# Substitutions in a minibinder against an archaeal HTH-type transcriptional regulator

Target, an archaeal HTH-type transcriptional regulator (possibly one domain of it): MLLMDKKSEFIELVERVLVRWNYTHTDGKVYAVLLLSEKPLTINEIVVQTGLSRSAVSTSLSKLSKDYLVTYTKTGKKKLFRALPNFLILFMKQPYEHLEKEIKPLRRIVEKLSRKNKKFRHLLKDLKRLENLLERILNELAEYSMQRDVPIKSLASS

Starting binder, 80 residues: SSDLLKLMMLDEIEDFFEWLLAKADDPEDKEFLEEAIKVVKEMKKNVGKNISVDTISNFYMKTLTKLVEMRQRREKEEAQ

The target site is mostly helical. Its hydrophobic surface includes F10, F87, L88, F91, L133 and I137, bordered by the charged R20, R136, E140 and R148. The binder meets it with helices 1 and 3. All structures and binding effects described here are computed predictions, not measurements. Each step modifies the best design so far, and substitutions always name binder residues.

## Step 1: S1P/Y60L

S1 forms a backbone hydrogen bond with target K6, and Y60, in helix 3, rests on target L88 and F91. The variant ranks about the same and is not kept. P1 only grazes K6, while L60 retains both contacts, suggesting that this hydrophobic patch does not require an aromatic partner.

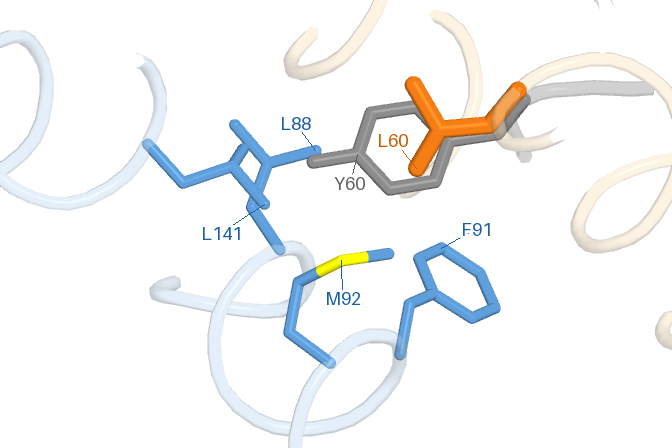
Y60L near target L88, F91 and M92, with the old side chain gray, the new one orange and target residues blue. In every panel, a dashed line is a polar contact in that particular model; only those that persist from model to model count as bonds in the text.

## Step 2: S1Y/M9Y

Tyrosine replaces both S1, bonded to target K6, and M9, which lies in helix 1 against target V17, F87 and F91. The pair is predicted to diminish binding greatly. The binder cannot be placed reliably. A rigid ring may fit poorly where flexible methionine sat, though S1Y could contribute.

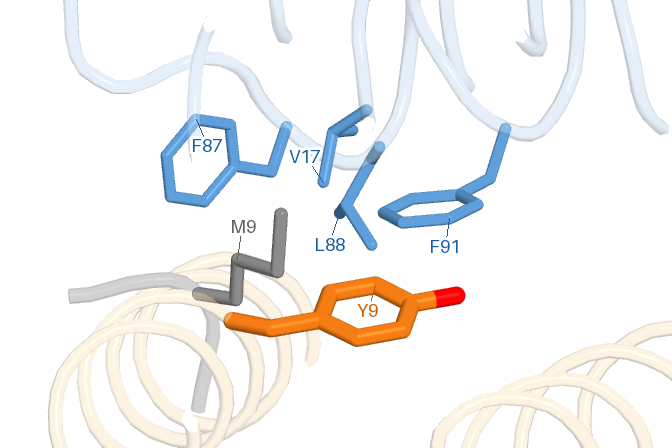
M9Y among target V17, F87, L88 and F91.

## Step 3: L5E/E12D/V68L

L5 nestles among target F10, L13, V14 and F87. E12 bonds to the target's F87 backbone and R148, and V68 touches target L133 and R136. This design ranks far worse than the start, and its contacts are uncertain. Burying a charge at position 5 is a plausible cause, although no substitution is tested alone.

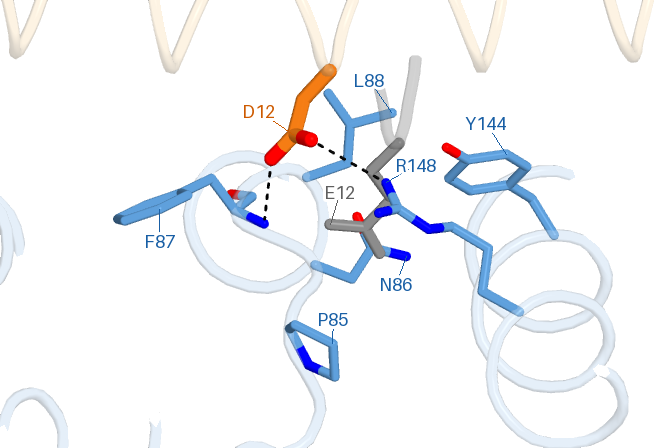
E12D beside target N86, F87, L88 and R148.

## Step 4: T65V/Q72E

In helix 3, T65 contacts target L133 and Q72 contacts target R136. The result is expected to be a weaker binder. E72 gains salt bridges to target R129 and R136 and a hydrogen bond to N132, but V65 leaves L133 and merely brushes I137. Binder S1, M8 and M9 also lose contacts, and these losses may outweigh the exposed salt bridges.

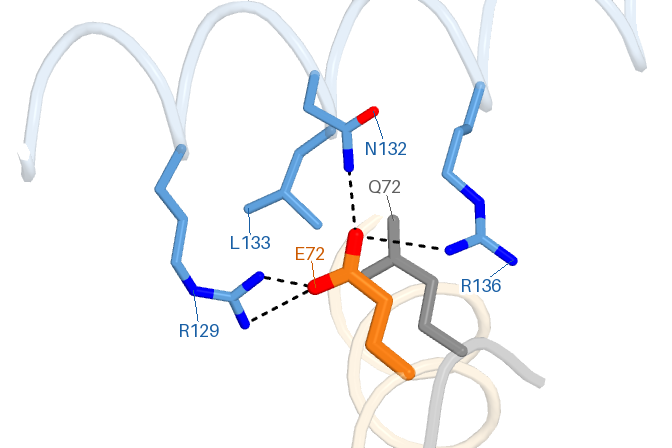
Q72E with target R129, N132, L133 and R136.

## Step 5: M8E/R71K

M8 sits against target F10 and F87, while R71 forms a salt bridge with target E140. Predicted binding diminishes sharply, with no dependable model of the complex. Lysine preserves the positive charge, so the likelier problem is a carboxylate facing the phenylalanine rings.

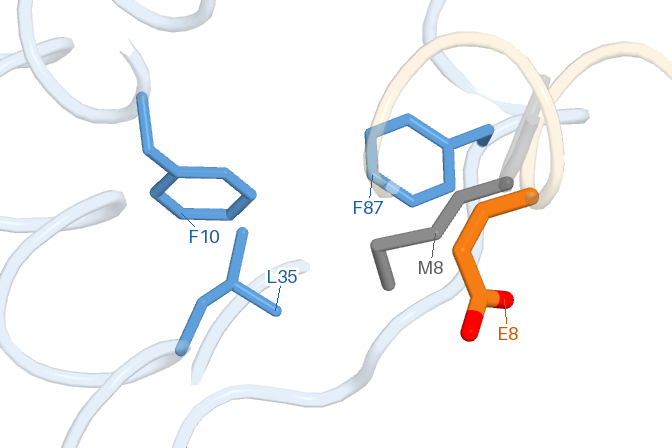
M8E near target F10, L35 and F87.

## Step 6: E12N/S57Q

E12 lies along target N86, F87 and L88, bonding to the F87 backbone and pairing with R148. S57 touches target F91. The change is predicted to boost binding, and both substitutions are carried forward.

N12 gives up the salt bridge but hydrogen-bonds to the backbone of both F87 and L88. The longer Q57 reaches the backbone of F91. Neutral amides may suit these positions because they satisfy main-chain groups without bringing charge into hydrophobic surroundings. Their separate contributions are unknown.

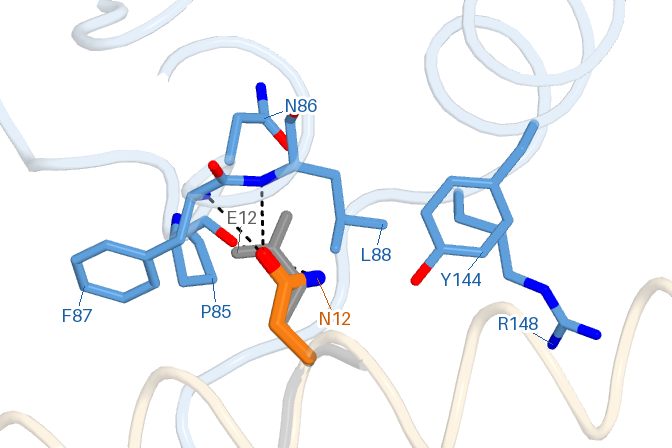
E12N beside target N86, F87, L88 and R148.

## Step 7: D15E/L33Y

D15 hydrogen-bonds to target Y144, pairs with R148 and touches V150. L33, in helix 2, has no steady target contact. The variant ranks worse than the step 6 design. E15 keeps only the salt bridge, and Y33 gains no lasting contact. The cost could arise at the interface or within the binder's own fold.

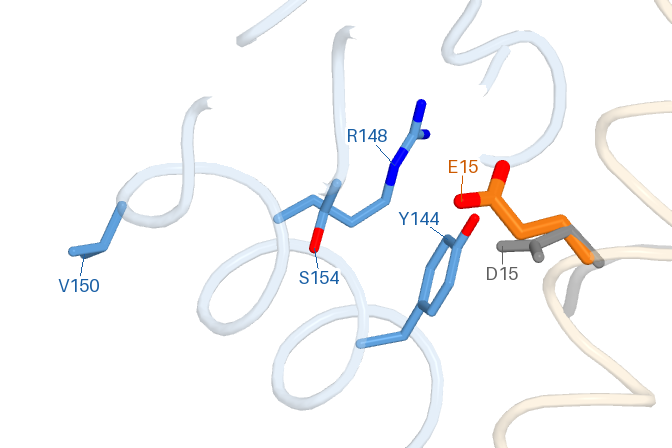
D15E with target Y144, R148 and V150.

## Step 8: F16D/L64I/Q72M

F16 fills the space between target L88, E140, L141 and Y144. L64 meets target I137, and Q72 hydrogen-bonds to target N132. A much weaker binder is expected, and its position is unresolved. Aspartate at 16 removes a large nonpolar surface and puts negative charge near E140, which probably contributes.

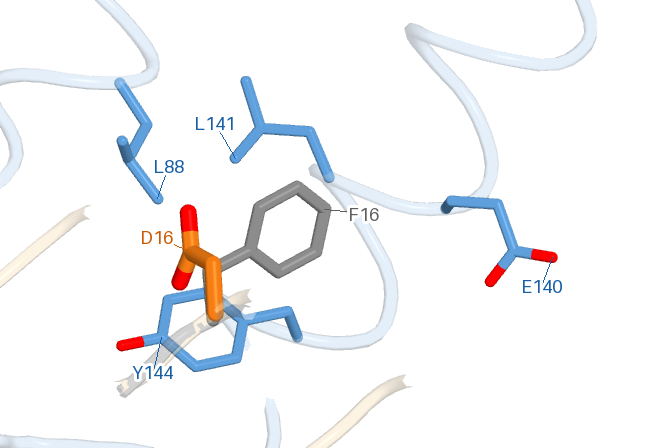
F16D, overlaid on the earlier design's pose, among target L88, E140, L141 and Y144.

## Step 9: D15E/W19F

D15 engages target Y144, R148 and V150. One turn along, W19 lies on target E143 and Y144 and hydrogen-bonds to Q147. The combination ranks far worse. E15 still bonds to Y144 and R148, and F19 retains the packing but not the hydrogen bond. Binder Q57 also loses its bond to target F91. These modest changes do not readily explain so large a drop.

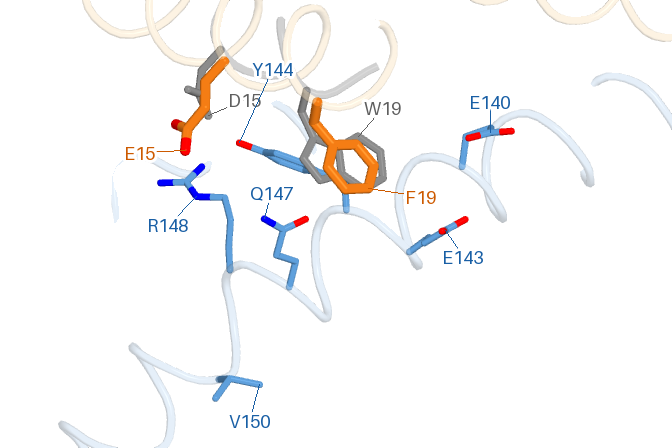
W19F and D15E near target E143, Y144, Q147 and R148.

## Step 10: M8Q/E69P

In the best design so far, M8 touches target F10, F87, I152 and L155, and E69 touches target L133. These substitutions are predicted to diminish binding severely, leaving no trustworthy arrangement to inspect. Proline may disrupt helix 3, and glutamine may be too polar for the surroundings of position 8.

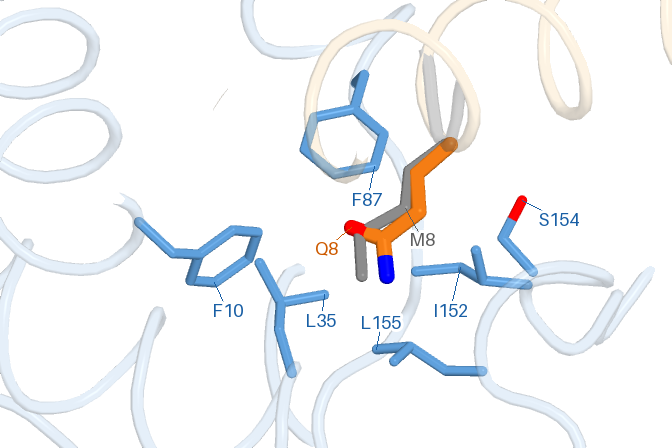
M8Q, overlaid on the earlier design's pose, near target F10, F87, I152 and L155.

## Step 11: L5M/M8V/D15I

L5 and M8 share the target patch around F10 and F87, while D15 bonds to target Y144 and R148. The design ranks far worse and has no clear placement. Hydrophobicity alone seems insufficient: valine has less reach than methionine, isoleucine cannot make aspartate's polar bonds, and β-branching may destabilize helix 1.

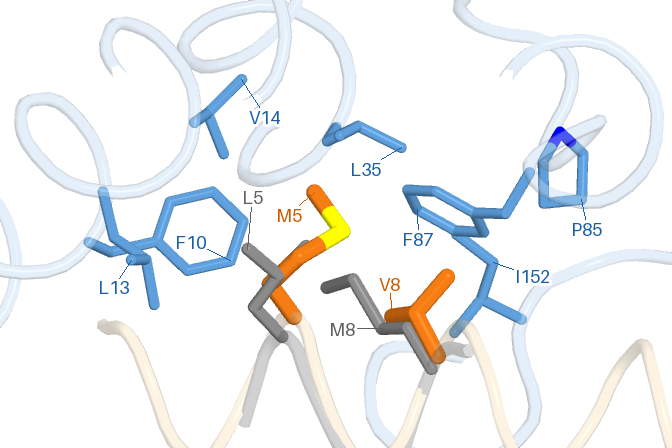
L5M and M8V, overlaid on the earlier design's pose, with target F10, L13, V14 and F87.

## Step 12: S1Q/L64E

S1 bonds through its backbone to target K6, and L64 leans on target I137. This variant is expected to be a far weaker binder. Its contacts cannot be assigned, but glutamine can still offer a backbone bond, so charge against the nonpolar I137 is the more likely cause.

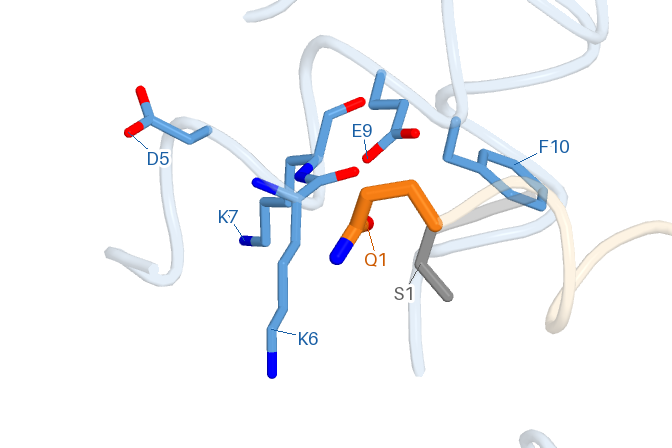
S1Q, overlaid on the earlier design's pose, near target K6, E9 and F10.

## Step 13: I56E/Q57V/E75M

I56 and Q57 both touch target F91, with Q57 also bonding to its backbone. E75 pairs with target R136. The ranking is much worse, and the binding geometry is uncertain. Each change could hurt: glutamate brings charge to an aromatic surface, valine lacks a hydrogen-bonding side chain, and methionine cannot form a salt bridge.

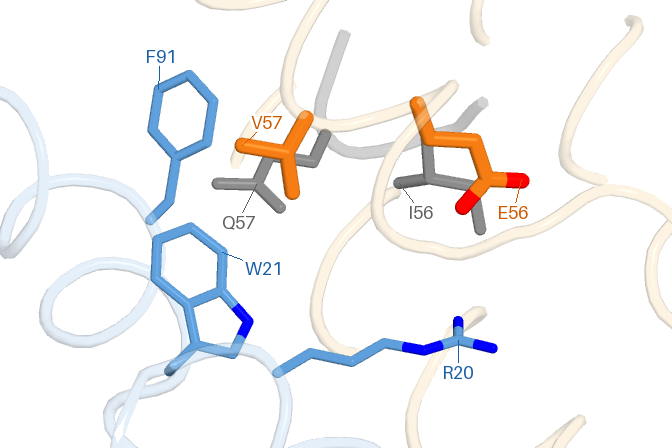
Q57V and I56E beside target R20, W21 and F91.

## Step 14: F16I/L64F

F16 sits among target L88, E140, L141 and Y144, and L64 contacts target I137. The exchange is predicted to diminish binding greatly, and no reliable complex emerges. Both positions stay hydrophobic, which points to shape: isoleucine may fit poorly at 16, or phenylalanine may crowd position 64.

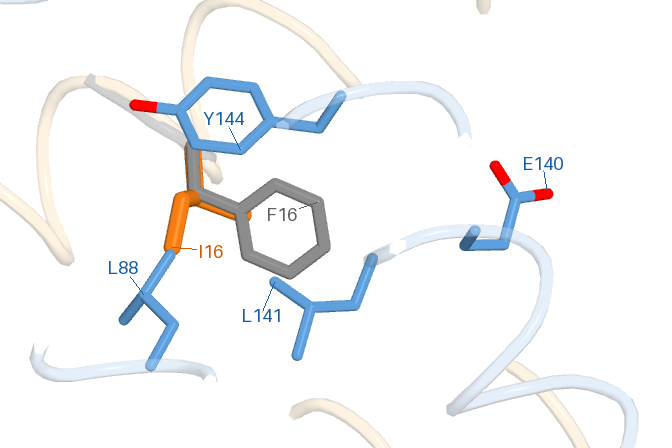
F16I, overlaid on the earlier design's pose, among target L88, E140, L141 and Y144.

## Step 15: N12E/I13V/F16E

N12 bonds to the backbone of target F87 and L88, I13 touches target L88 and F91, and F16 spans target L88, E140, L141 and Y144. The variant ranks far worse, with no convincing placement. Restoring E12 undoes part of step 6, but the starting design accommodates that residue, so burying glutamate at 16 is the stronger suspect.

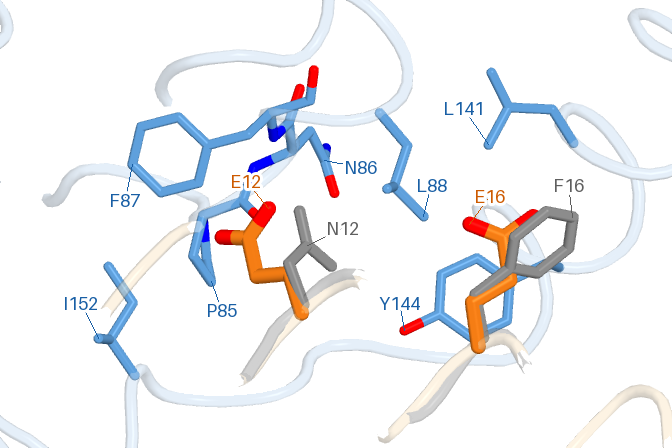
N12E and F16E, overlaid on the earlier design's pose, near target F87, L88, L141 and Y144.

## Step 16: D15E/L20K/Y60L

D15 contacts target Y144, R148 and V150. L20 lies against target E140, and Y60 covers target L88, F91 and M92. This design is expected to be a stronger binder, and all three substitutions are carried forward.

K20 forms a salt bridge with E140, while binder K23 loses its bridges to target E140 and E143. L60 preserves the hydrophobic contacts, and E15 keeps only R148. Giving an acidic target residue a positive partner in place of leucine is a plausible source of the gain, especially as D15E and Y60L appear earlier without improvement. No variant isolates L20K, however.

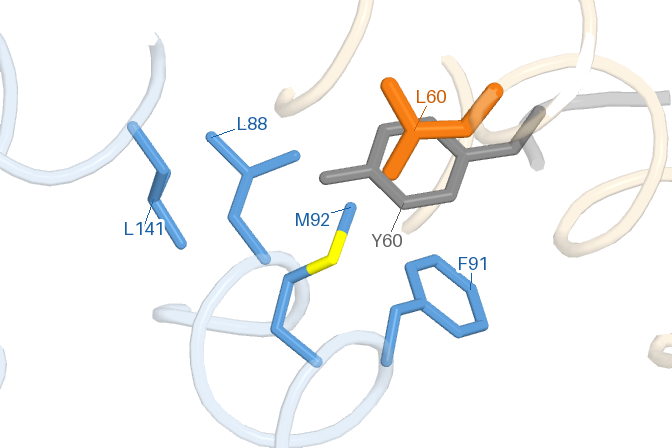
Y60L against target L88, F91, M92 and L141.

## Step 17: T55S/Q72E

T55 makes no persistent target contact, while Q72 bonds to target N132 and touches R136. Predicted binding is essentially unchanged from step 16, so neither substitution is kept. E72 retains those contacts and adds salt bridges to target R129 and R136. As in step 4, the bridges bring no net gain, perhaps because water competes for these charges.

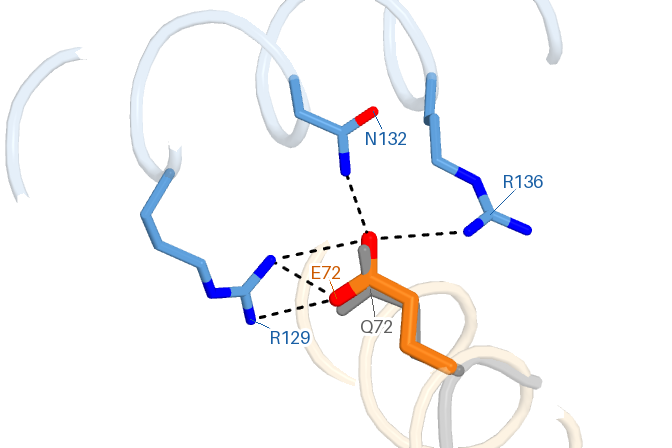
Q72E with target R129, N132 and R136.

## Step 18: E15D/F16L/V68F

E15 pairs with target R148, F16 contacts target L88, E140, L141 and Y144, and V68 meets target L133, R136 and I137. The design ranks worse. D15 recovers target Y144 and V150, but L16 no longer reaches E140, and F68 trades I137 for N132. Binder E75 also loses its bridge to R136. Poorer fit at 16 or 68 may outweigh the recovered contacts.

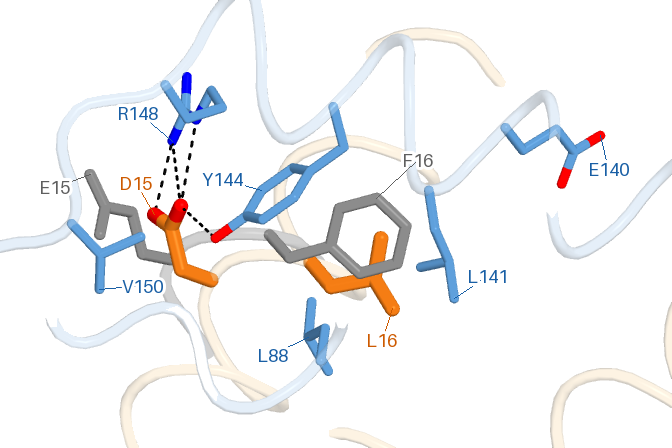
F16L and E15D near target L88, L141, Y144 and R148.

## Step 19: I13V/W19F/A22S

I13 touches target F91, W19 lies across target E143, Y144 and Q147, and A22 has no stable target contact. The variant ranks about level with the best design so far and is not adopted. V13 only skims target L88 and F91, while F19 keeps the tryptophan's partners. A smaller ring appears adequate here, so the drop in step 9 probably depends on the surrounding sequence.

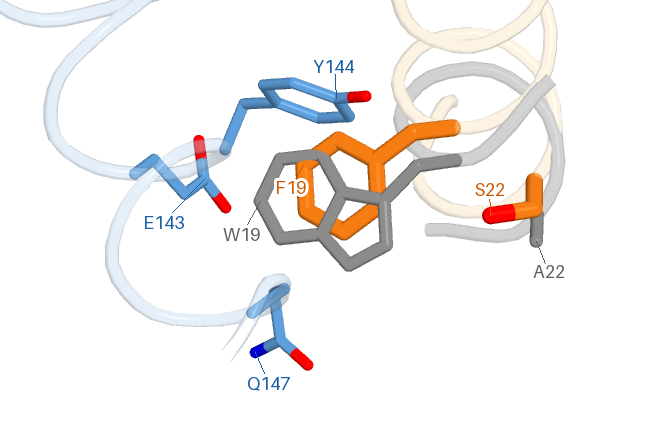
W19F and A22S beside target E143, Y144 and Q147.

## Final design: E12N/D15E/L20K/S57Q/Y60L

The best design overall comes from step 16. It ranks better than the start, and its interface is predicted with confidence.

Final sequence: SSDLLKLMMLDNIEEFFEWKLAKADDPEDKEFLEEAIKVVKEMKKNVGKNISVDTIQNFLMKTLTKLVEMRQRREKEEAQ

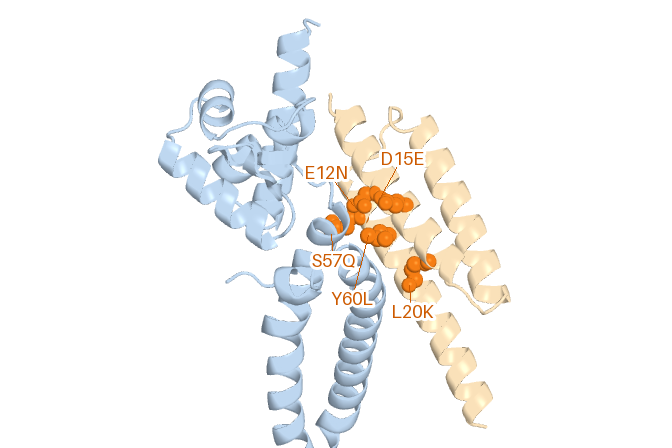
The final complex, with the target pale blue, the binder pale orange and side chains that differ from the start as orange spheres.

## What the target wants from a binder

The predictions favor a closely fitted hydrophobic center. Binder L5, M8 and M9 cover the target surface around F10, F87 and F91, F16 sits between target L88, L141 and Y144, and L64 and V68 meet target I137. Position 60 accepts leucine or tyrosine, and position 19 takes tryptophan or, in some contexts, phenylalanine.

Around this center, they favor neutral amides at 12 and 57 that reach the target backbone. The rim carries complementary charges: K20 and R71 face target E140, while E15, D54 and E75 face target R148, R20 and R136, respectively. Extra salt bridges from position 72 show no predicted benefit.

The predictions argue against acidic residues at 5, 8, 16, 56 and 64, against replacing M8 or F16 even with the hydrophobic residues tried, and against proline within helix 3. Because every step combines substitutions, these preferences for individual positions remain inferences.